Biochemist: The target is a deazaflavin-dependent oxidoreductase of the nitroreductase family, from Actinoplanes: MSASERTHRHEAVRQFTKHVLNPAMRKVAGRRHWYAAALHHIGRTSGRAYLTPVVAEPVPGGFIIPMPYGTGVDWLGNLRAAGRGTIDLHGRRSTITGFQVIGPDVALPRVRPARRRVWRRLNVKEFLYADAVQDS

The starting binder is a nanobody: DVQLVESGGGLVQPGGSLRLSCAASESIFRRYSMAWYRQGPGEQRELVAVITSRGDAFYADSVKGRFTISRDNAKNMVYLLMSNLRPEDTAVYYCNRGLTSPWGQGTQVTVSS

Predicted structure:
């Protein structure tokens, strides 16, 4: 990993920590007019319900969620164990499943240009694709 | 339990084509995105393509323009049409429903002159 890549990873973590993963965000994530989504997941050991603020970009078939802290985060482990979770975004609730870890070459072409530019500049290396469960 | 069976691999010359198939046993197949992954000798498994439940396709840069993922929900099948194959495409190819599904045996693709 180059020095430039390490610098961008640290910046991505810093930006997400500052603007997304903070105590106040738990109160507003998922609201109709707020940018951050609320990811609901069940603890794989505790059985308890947790809420984690995330950025979730709607795409055809589901959501793309950047993972600046890598794939070792507890919420991903919880989603993997349960096989599903729930996202609240802009006041709408979706059941999510079918989780795929994807790279920026797969993720970035599918997101809005403004968000693509931010995520590319921050050099986010891992993303989660999640199916939104369709009515049927 | 979901069972996924990959097939269609083989030995092919550079520039050749193959179509891989993935048969799923699960009756709710059409509700999930499906993906092809590959693993070359001594390499980590990498994503190749994703097809969403709605039929939208995503591709890794290394295969974009050469590979096409598709699905037939009536038959519970996913396909990977590989064109203009290169030696670096040599790998075991795996079909997968997502992080929560076990891996199948895969199907070997070998591109060699």
């Amino acid at each position: 990993m180059s020095a430039s890549e390490r610098t961008h990873r640290h910046e991505a973590v810093r930006q997400f920590t500052k603007h997304v993963l903070n105590p106040a965000m738990r109160k507003v994530a998922g609201r109709r007019h707020w940018y951050a989504a609320a990811l609901h997941h069940i603890g794989r050991t505790s059985g308890r319900a947790y809420l984690t603020p995330v950025v979730a970009e709607p795409v055809p078939g589901g959501f793309i969620i950047p993972m600046p802290y890598g794939t070792g985060v507890d919420w991903l482990g919880n989603l993997r164990a349960a096989g599903r979770g729930t996202i609240d975004l802009h006041g709408r609730r979706s059941t999510i499943t079918g989780f795929q870890v994807i790279g920026p070459d797969v993720a970035l072409p599918r997101v809005r240009p403004a968000r693509r530019r931010v995520w590319r500049r921050l050099n986010v290396k891992e993303f989660l694709y999640a199916d939104a469960v369709q009515d049927s | 339990d979901v069972q996924l069976v990959e097939s269609g691999g083989g030995l092919v010359q550079p520039g050749g084509s193959l179509r891989l198939s993935c048969a799923a046993s699960e009756s709710i197949f059409r509700r999930y995105s499906m993906a092809w992954y590959r693993q070359g000798p001594g390499e980590q498994r990498e994503l190749v393509a994703v097809i969403t439940s709605r039929g939208d396709a995503f591709y890794a840069d290394s295969v974009k323009g050469r590979f096409t993922i598709s699905r037939d929900n009536a038959k519970n099948m996913v396909y990977l049409l590989m064109s203009n194959l290169r030696p670096e495409d040599t790998a075991v190819y795996y079909c997968n429903r997502g992080l929560t599904s076990p891996w199948g045996q895969g199907t070997q693709v070998t591109v060699s002159s």

Numbering runs sequentially along each chain. How does the nanobody sit?

Structural biologist: The structures are computed, so every effect on binding is a prediction rather than a measurement. In CDR1, S33 hydrogen-bonds to target G98 and D131. CDR2 covers target G61, V106, R110 and Y129, while L99 in CDR3 pairs its backbone with target F99. From the framework, Y37 hydrogen-bonds to target Q100, and L47 rests on target I102 and V106.

Biochemist: Take F to Q at position 58 and T to N at position 100. F58 lies against target V106, R110 and Y129, and T100 against target R80. Beneficial, detrimental or neutral?

Structural biologist: Strongly detrimental, as predicted, with no reliable pose. Glutamine may suit that largely nonpolar patch poorly, though either edit could be responsible.

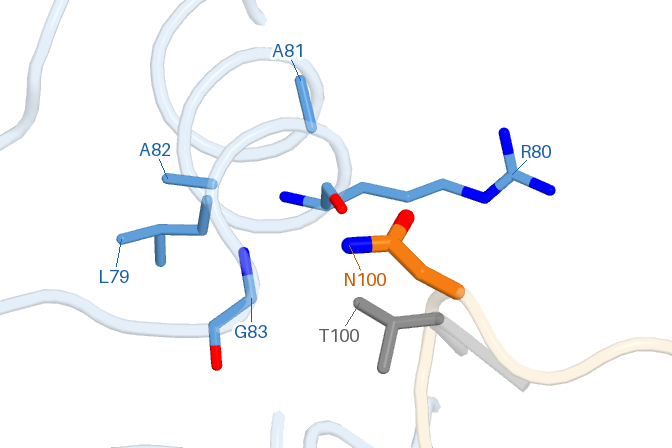
T to N at position 100, overlaid on the earlier pose near target R80, with the old side chain gray, the new orange and target residues blue. These views use one predicted model apiece and draw its polar contacts as dashes; the description keeps to bonds found in a majority of the models.

Biochemist: Next, D to E at position 56, which grazes target P60, and F to Y at position 58, on that same patch. Which way does predicted affinity shift?

Structural biologist: Sharply downward, the prediction says, and the placement is uncertain. Both edits are conservative; perhaps the added hydroxyl fits badly.

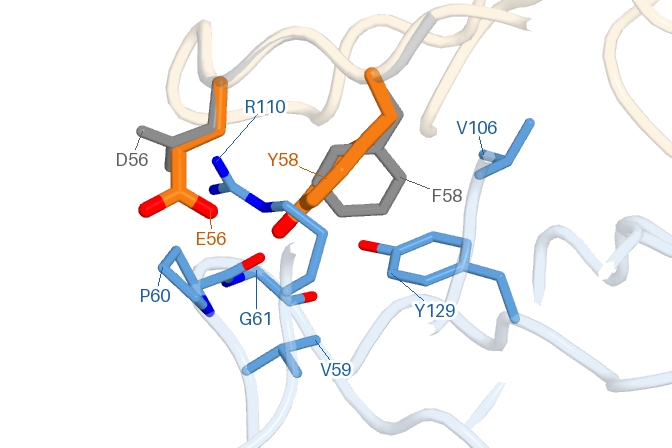
D to E at position 56 and F to Y at position 58, overlaid on the earlier pose near target P60, V106 and R110.

Biochemist: Would S to N at position 33 with L to F at position 99 be expected to raise or lower binding? S33 bonds to target G98 and D131; L99 touches target L76, R80, F99 and V101.

Structural biologist: Lower it greatly, the prediction suggests. No convincing pose emerges. Asparagine could disrupt serine's close hydrogen bonds, but its effect isn't isolated.

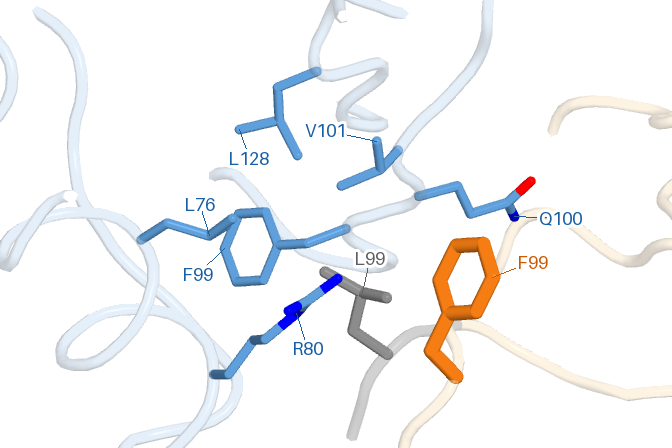
L to F at position 99, near target L76, R80 and F99.

Biochemist: Now T to D at position 52, against target Y129, and R to H at position 54, against target G61. Is this variant predicted to bind better?

Structural biologist: No, predicted far worse, without a dependable pose. Placing an acid near target D131 might cause repulsion.

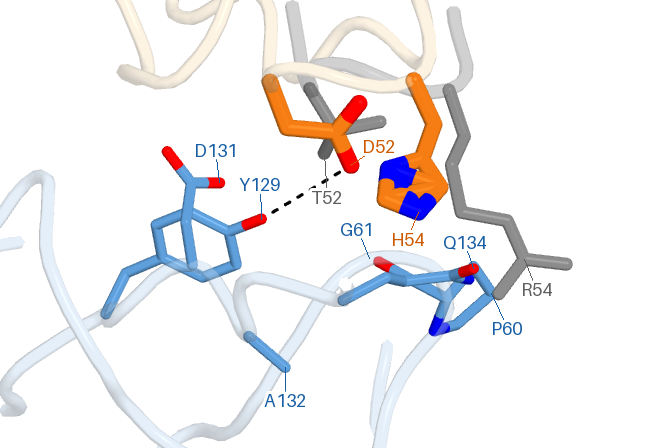
T to D at position 52 and R to H at position 54, near target G61, Y129 and D131.

Biochemist: How would you label T to M at position 52, beside target Y129, with D to L at position 56, at the edge of target P60?

Structural biologist: Very detrimental in the prediction, which finds no settled arrangement. Methionine may need more room than position 52 offers.

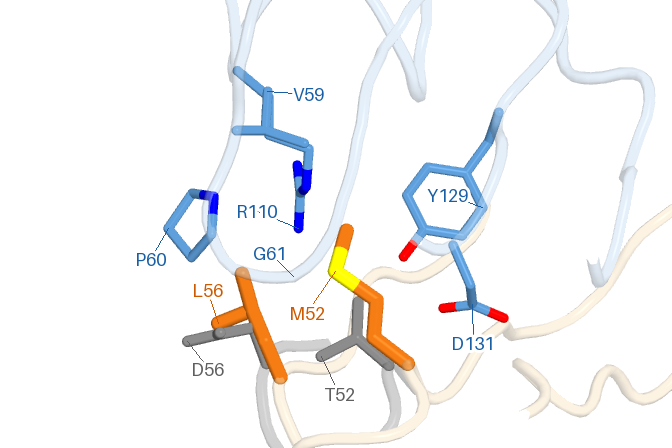
T to M at position 52 and D to L at position 56, near target P60 and Y129.

Biochemist: Where does modelled affinity go with Y to T at position 32 and D to F at position 56? Y32 leans on target T97, and D56 only brushes target P60.

Structural biologist: Upward; it is predicted to rise, and this becomes the current lead. F56 lies on target P60 and G61, T32 skims target G98 and D131, and binder S33 gains a hydrogen bond to target Q100. An aromatic ring plausibly suits that proline-glycine loop, although the edits share the credit.

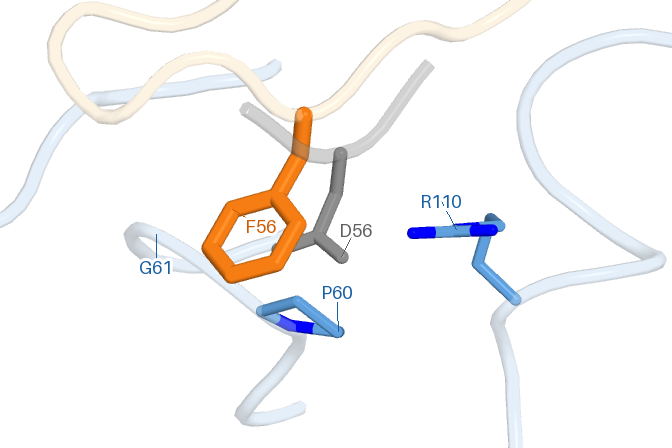
D to F at position 56, near target P60, G61 and R110.

Biochemist: Against that lead, are T to V at position 52 and F to R at position 58 predicted to raise or lower binding? Both old residues touch target Y129, and F58 also meets target V106 and R110.

Structural biologist: Lower it substantially, by prediction, leaving the pose unresolved. Valine is about threonine's size but lacks its hydroxyl, and arginine could repel target R110.

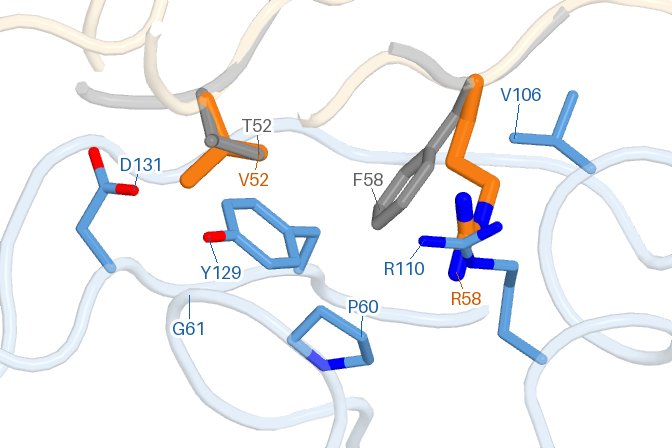
T to V at position 52 and F to R at position 58, overlaid on the earlier pose near target R110 and Y129.

Biochemist: Is T to G at position 52 alone, where threonine presses on target Y129, predicted to make a better binder?

Structural biologist: Yes, predicted better, so it joins the current lead. G52 only grazes target Y129 and D131, and binder S33 loses its backbone bond to D131. The contacts don't explain the gain; removing the side chain may relieve crowding.

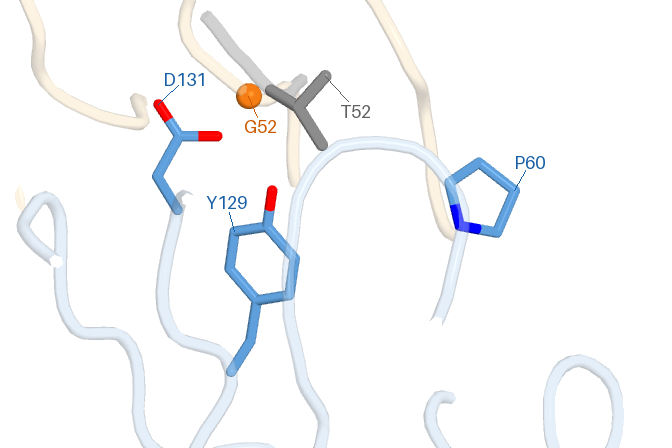
T to G at position 52, near target Y129 and D131.

Biochemist: Give me a label for A to Y at position 35, in CDR1, where alanine just reaches target Q100.

Structural biologist: Predicted to be severely detrimental, with no trustworthy pose. A light contact need not mean spare room, and tyrosine probably crowds the target strand.

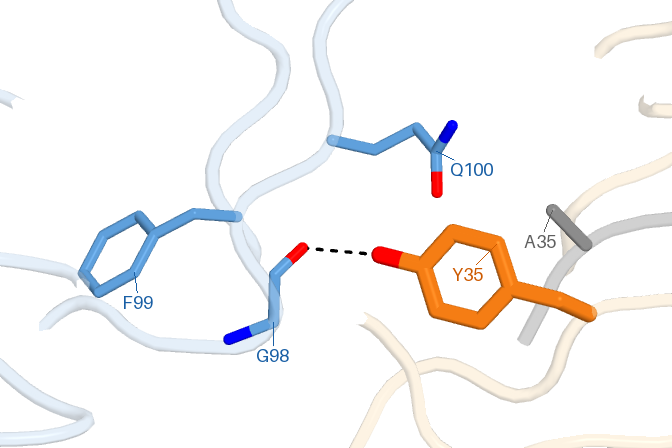
A to Y at position 35, near target G98, F99 and Q100.

Biochemist: Which direction for M to R at position 34 and R to I at position 54? M34 brushes target Q100; R54 now meets target G61 and Q134.

Structural biologist: Steeply downward for predicted affinity, and the docking is uncertain. Position 34 usually points into a nanobody's core, where charge is costly, and isoleucine lacks arginine's polar reach. Either could matter.

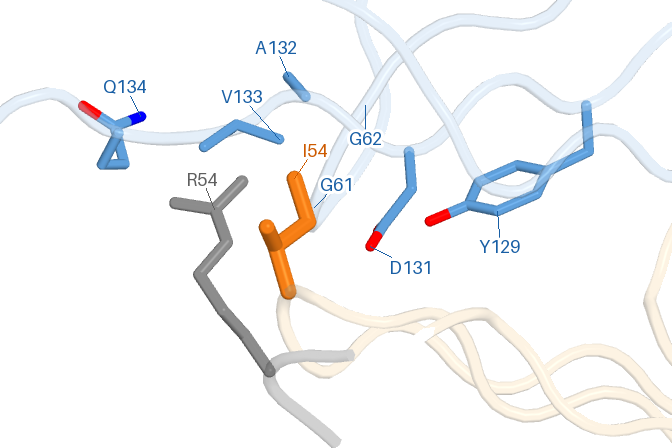
R to I at position 54, overlaid on the earlier pose near target G61 and Q134.

Biochemist: Would R to L at position 31 and N to S at position 96 be expected to raise or lower binding? R31 skims target T97 and V133, and N96 skims target Q100.

Structural biologist: Neither; predicted binding stays about level, and the lead stands. L31 still brushes target T97, and S96 target Q100, so both side chains seem peripheral.

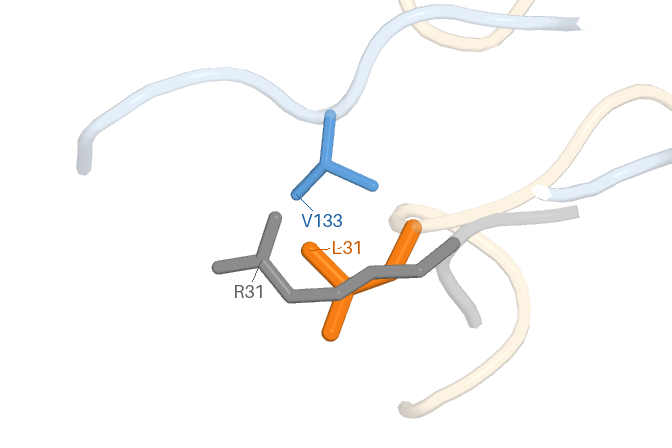
R to L at position 31, near target V133.

Biochemist: Is R to T at position 31, at that same edge, with V to G at position 50 a predicted improvement? V50, in CDR2, sits against target Q100.

Structural biologist: No, predicted worse. T31 grazes target T97, while G50 keeps no consistent contact. Binder L47 loses target I102 and F58 loses target R110, although F56 gains target R110 and Y129, and S33 regains its backbone bond to target D131. Since position 31 tolerated leucine, I suspect the missing valine.

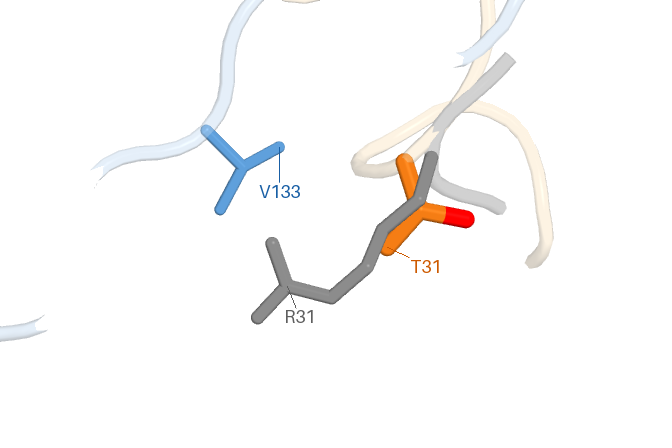
R to T at position 31, near target V133.

Biochemist: How do you class F to L at position 58 with S to A at position 101? F58 currently touches target V59, R110 and Y129; S101, in CDR3, has no lasting contact.

Structural biologist: Beneficial, as modelled, and both edits enter the current lead. L58 meets target V106, R110 and Y129, and binder F56 spreads onto target V59, R110 and Y129. The smaller leucine may make room for that ring. A101 stays clear of the target, but an indirect contribution is possible.

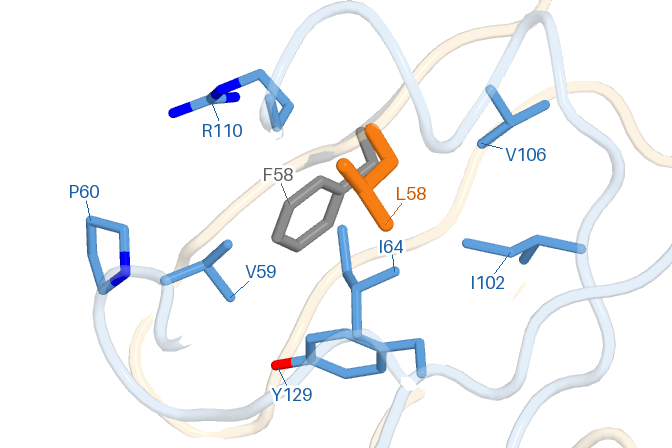
F to L at position 58, near target V106, R110 and Y129.

Biochemist: How does computed affinity move with R to L at position 97 and L to F at position 99? R97 makes a backbone hydrogen bond to target Q100, and L99 rests on target R80 and F99.

Structural biologist: In neither direction; it is predicted to be about unchanged, so the lead stays. L97 lightly touches target F99 and Q100, and the new phenylalanine grazes target R80. The thinner contacts don't explain the tie. That phenylalanine is tolerated here points toward N33 as the earlier problem, though the background differs.

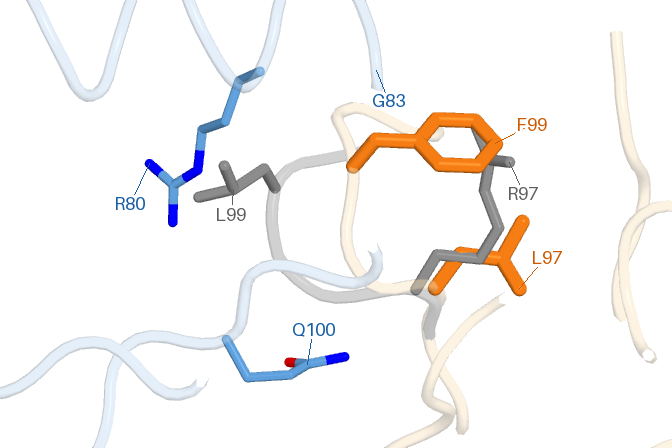
R to L at position 97 and L to F at position 99, with the old binder overlaid on the new pose near target R80 and Q100.

Biochemist: Would G to Y at position 52, barely reaching target Y129 and D131, and L to Q at position 99, on target R80 and F99, be expected to raise or lower binding?

Structural biologist: Lower it markedly, as modelled, with no credible pose. Tyrosine adds bulk and glutamine gives up a hydrophobic contact; this pair can't separate the two.

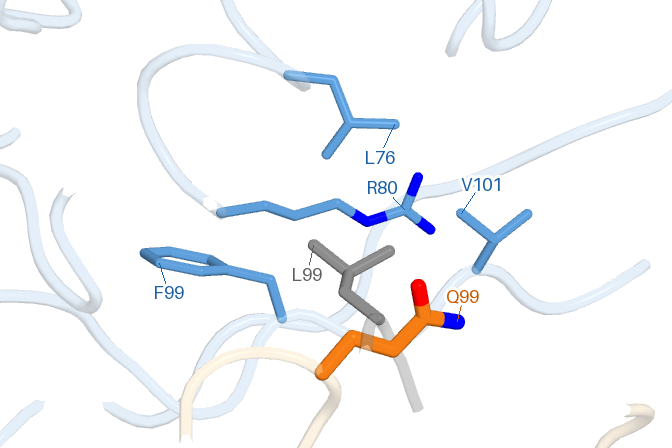
L to Q at position 99, near target R80 and F99.

Biochemist: Is the variant with L to W at position 58 and R to D at position 97 predicted to bind better? L58 contacts target V106, R110 and Y129, and R97's backbone bonds to target Q100.

Structural biologist: No, predicted much worse, and the pose is unreliable. Tryptophan may overfill the site, though the charge reversal could also hurt.

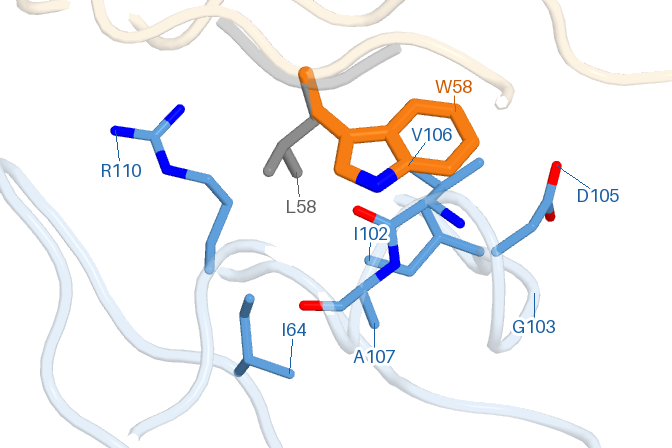
L to W at position 58, overlaid on the earlier pose near target I102, V106 and R110.

Biochemist: And your label for G to Y at position 52 by itself, next to target Y129 and D131?

Structural biologist: Heavily detrimental, by prediction, with no secure placement. The ring probably cannot fit. This edit suffices to account for the earlier paired loss, leaving Q99 unjudged.

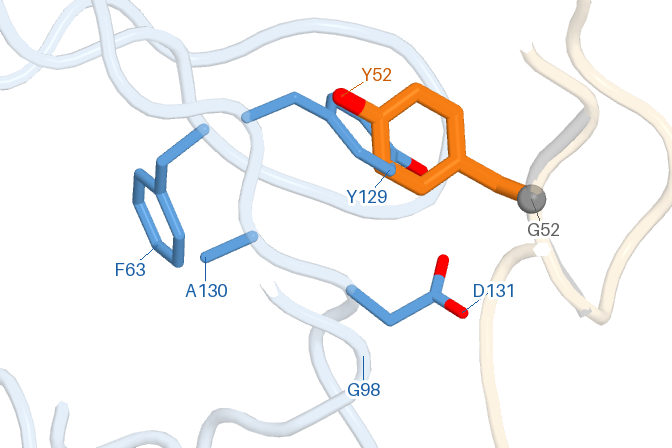
G to Y at position 52, overlaid on the earlier pose near target Y129 and D131.

Biochemist: Which design comes out best?

Structural biologist: The current lead, carrying T32, G52, F56, L58 and A101, is predicted to bind far better than the start, with a confidently modelled interface: DVQLVESGGGLVQPGGSLRLSCAASESIFRRTSMAWYRQGPGEQRELVAVIGSRGFALYADSVKGRFTISRDNAKNMVYLLMSNLRPEDTAVYYCNRGLTAPWGQGTQVTVSS

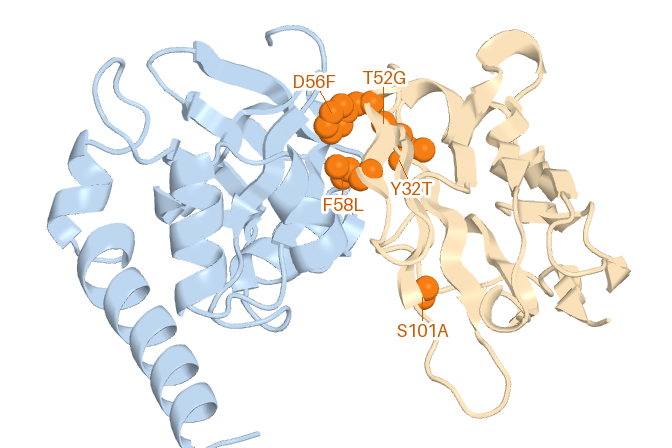
The final complex, with the target pale blue, the binder pale orange and changed side chains as orange spheres.

Biochemist: So what does this target want?

Structural biologist: The predictions favor a snug, hydrophobic CDR2 around target Y129: valine at position 50, glycine at 52, phenylalanine at 56 reaching target V59, P60 and R110, and leucine at 58 against target V106 and R110. Polar residues anchor it: binder S33 and Y37 bond to target Q100, S53 to target D131, and R54 to the backbone of target G61 and A132. Binder L47 covers target I102 and V106, and position 99 accepts leucine or phenylalanine beside target R80.

The clearest thing to avoid is tyrosine-sized bulk at positions 35 and 52. Polar or oversized residues at 58, asparagine at 33, arginine at 34 and glycine at 50 also look unfavorable, though that evidence comes only from paired edits.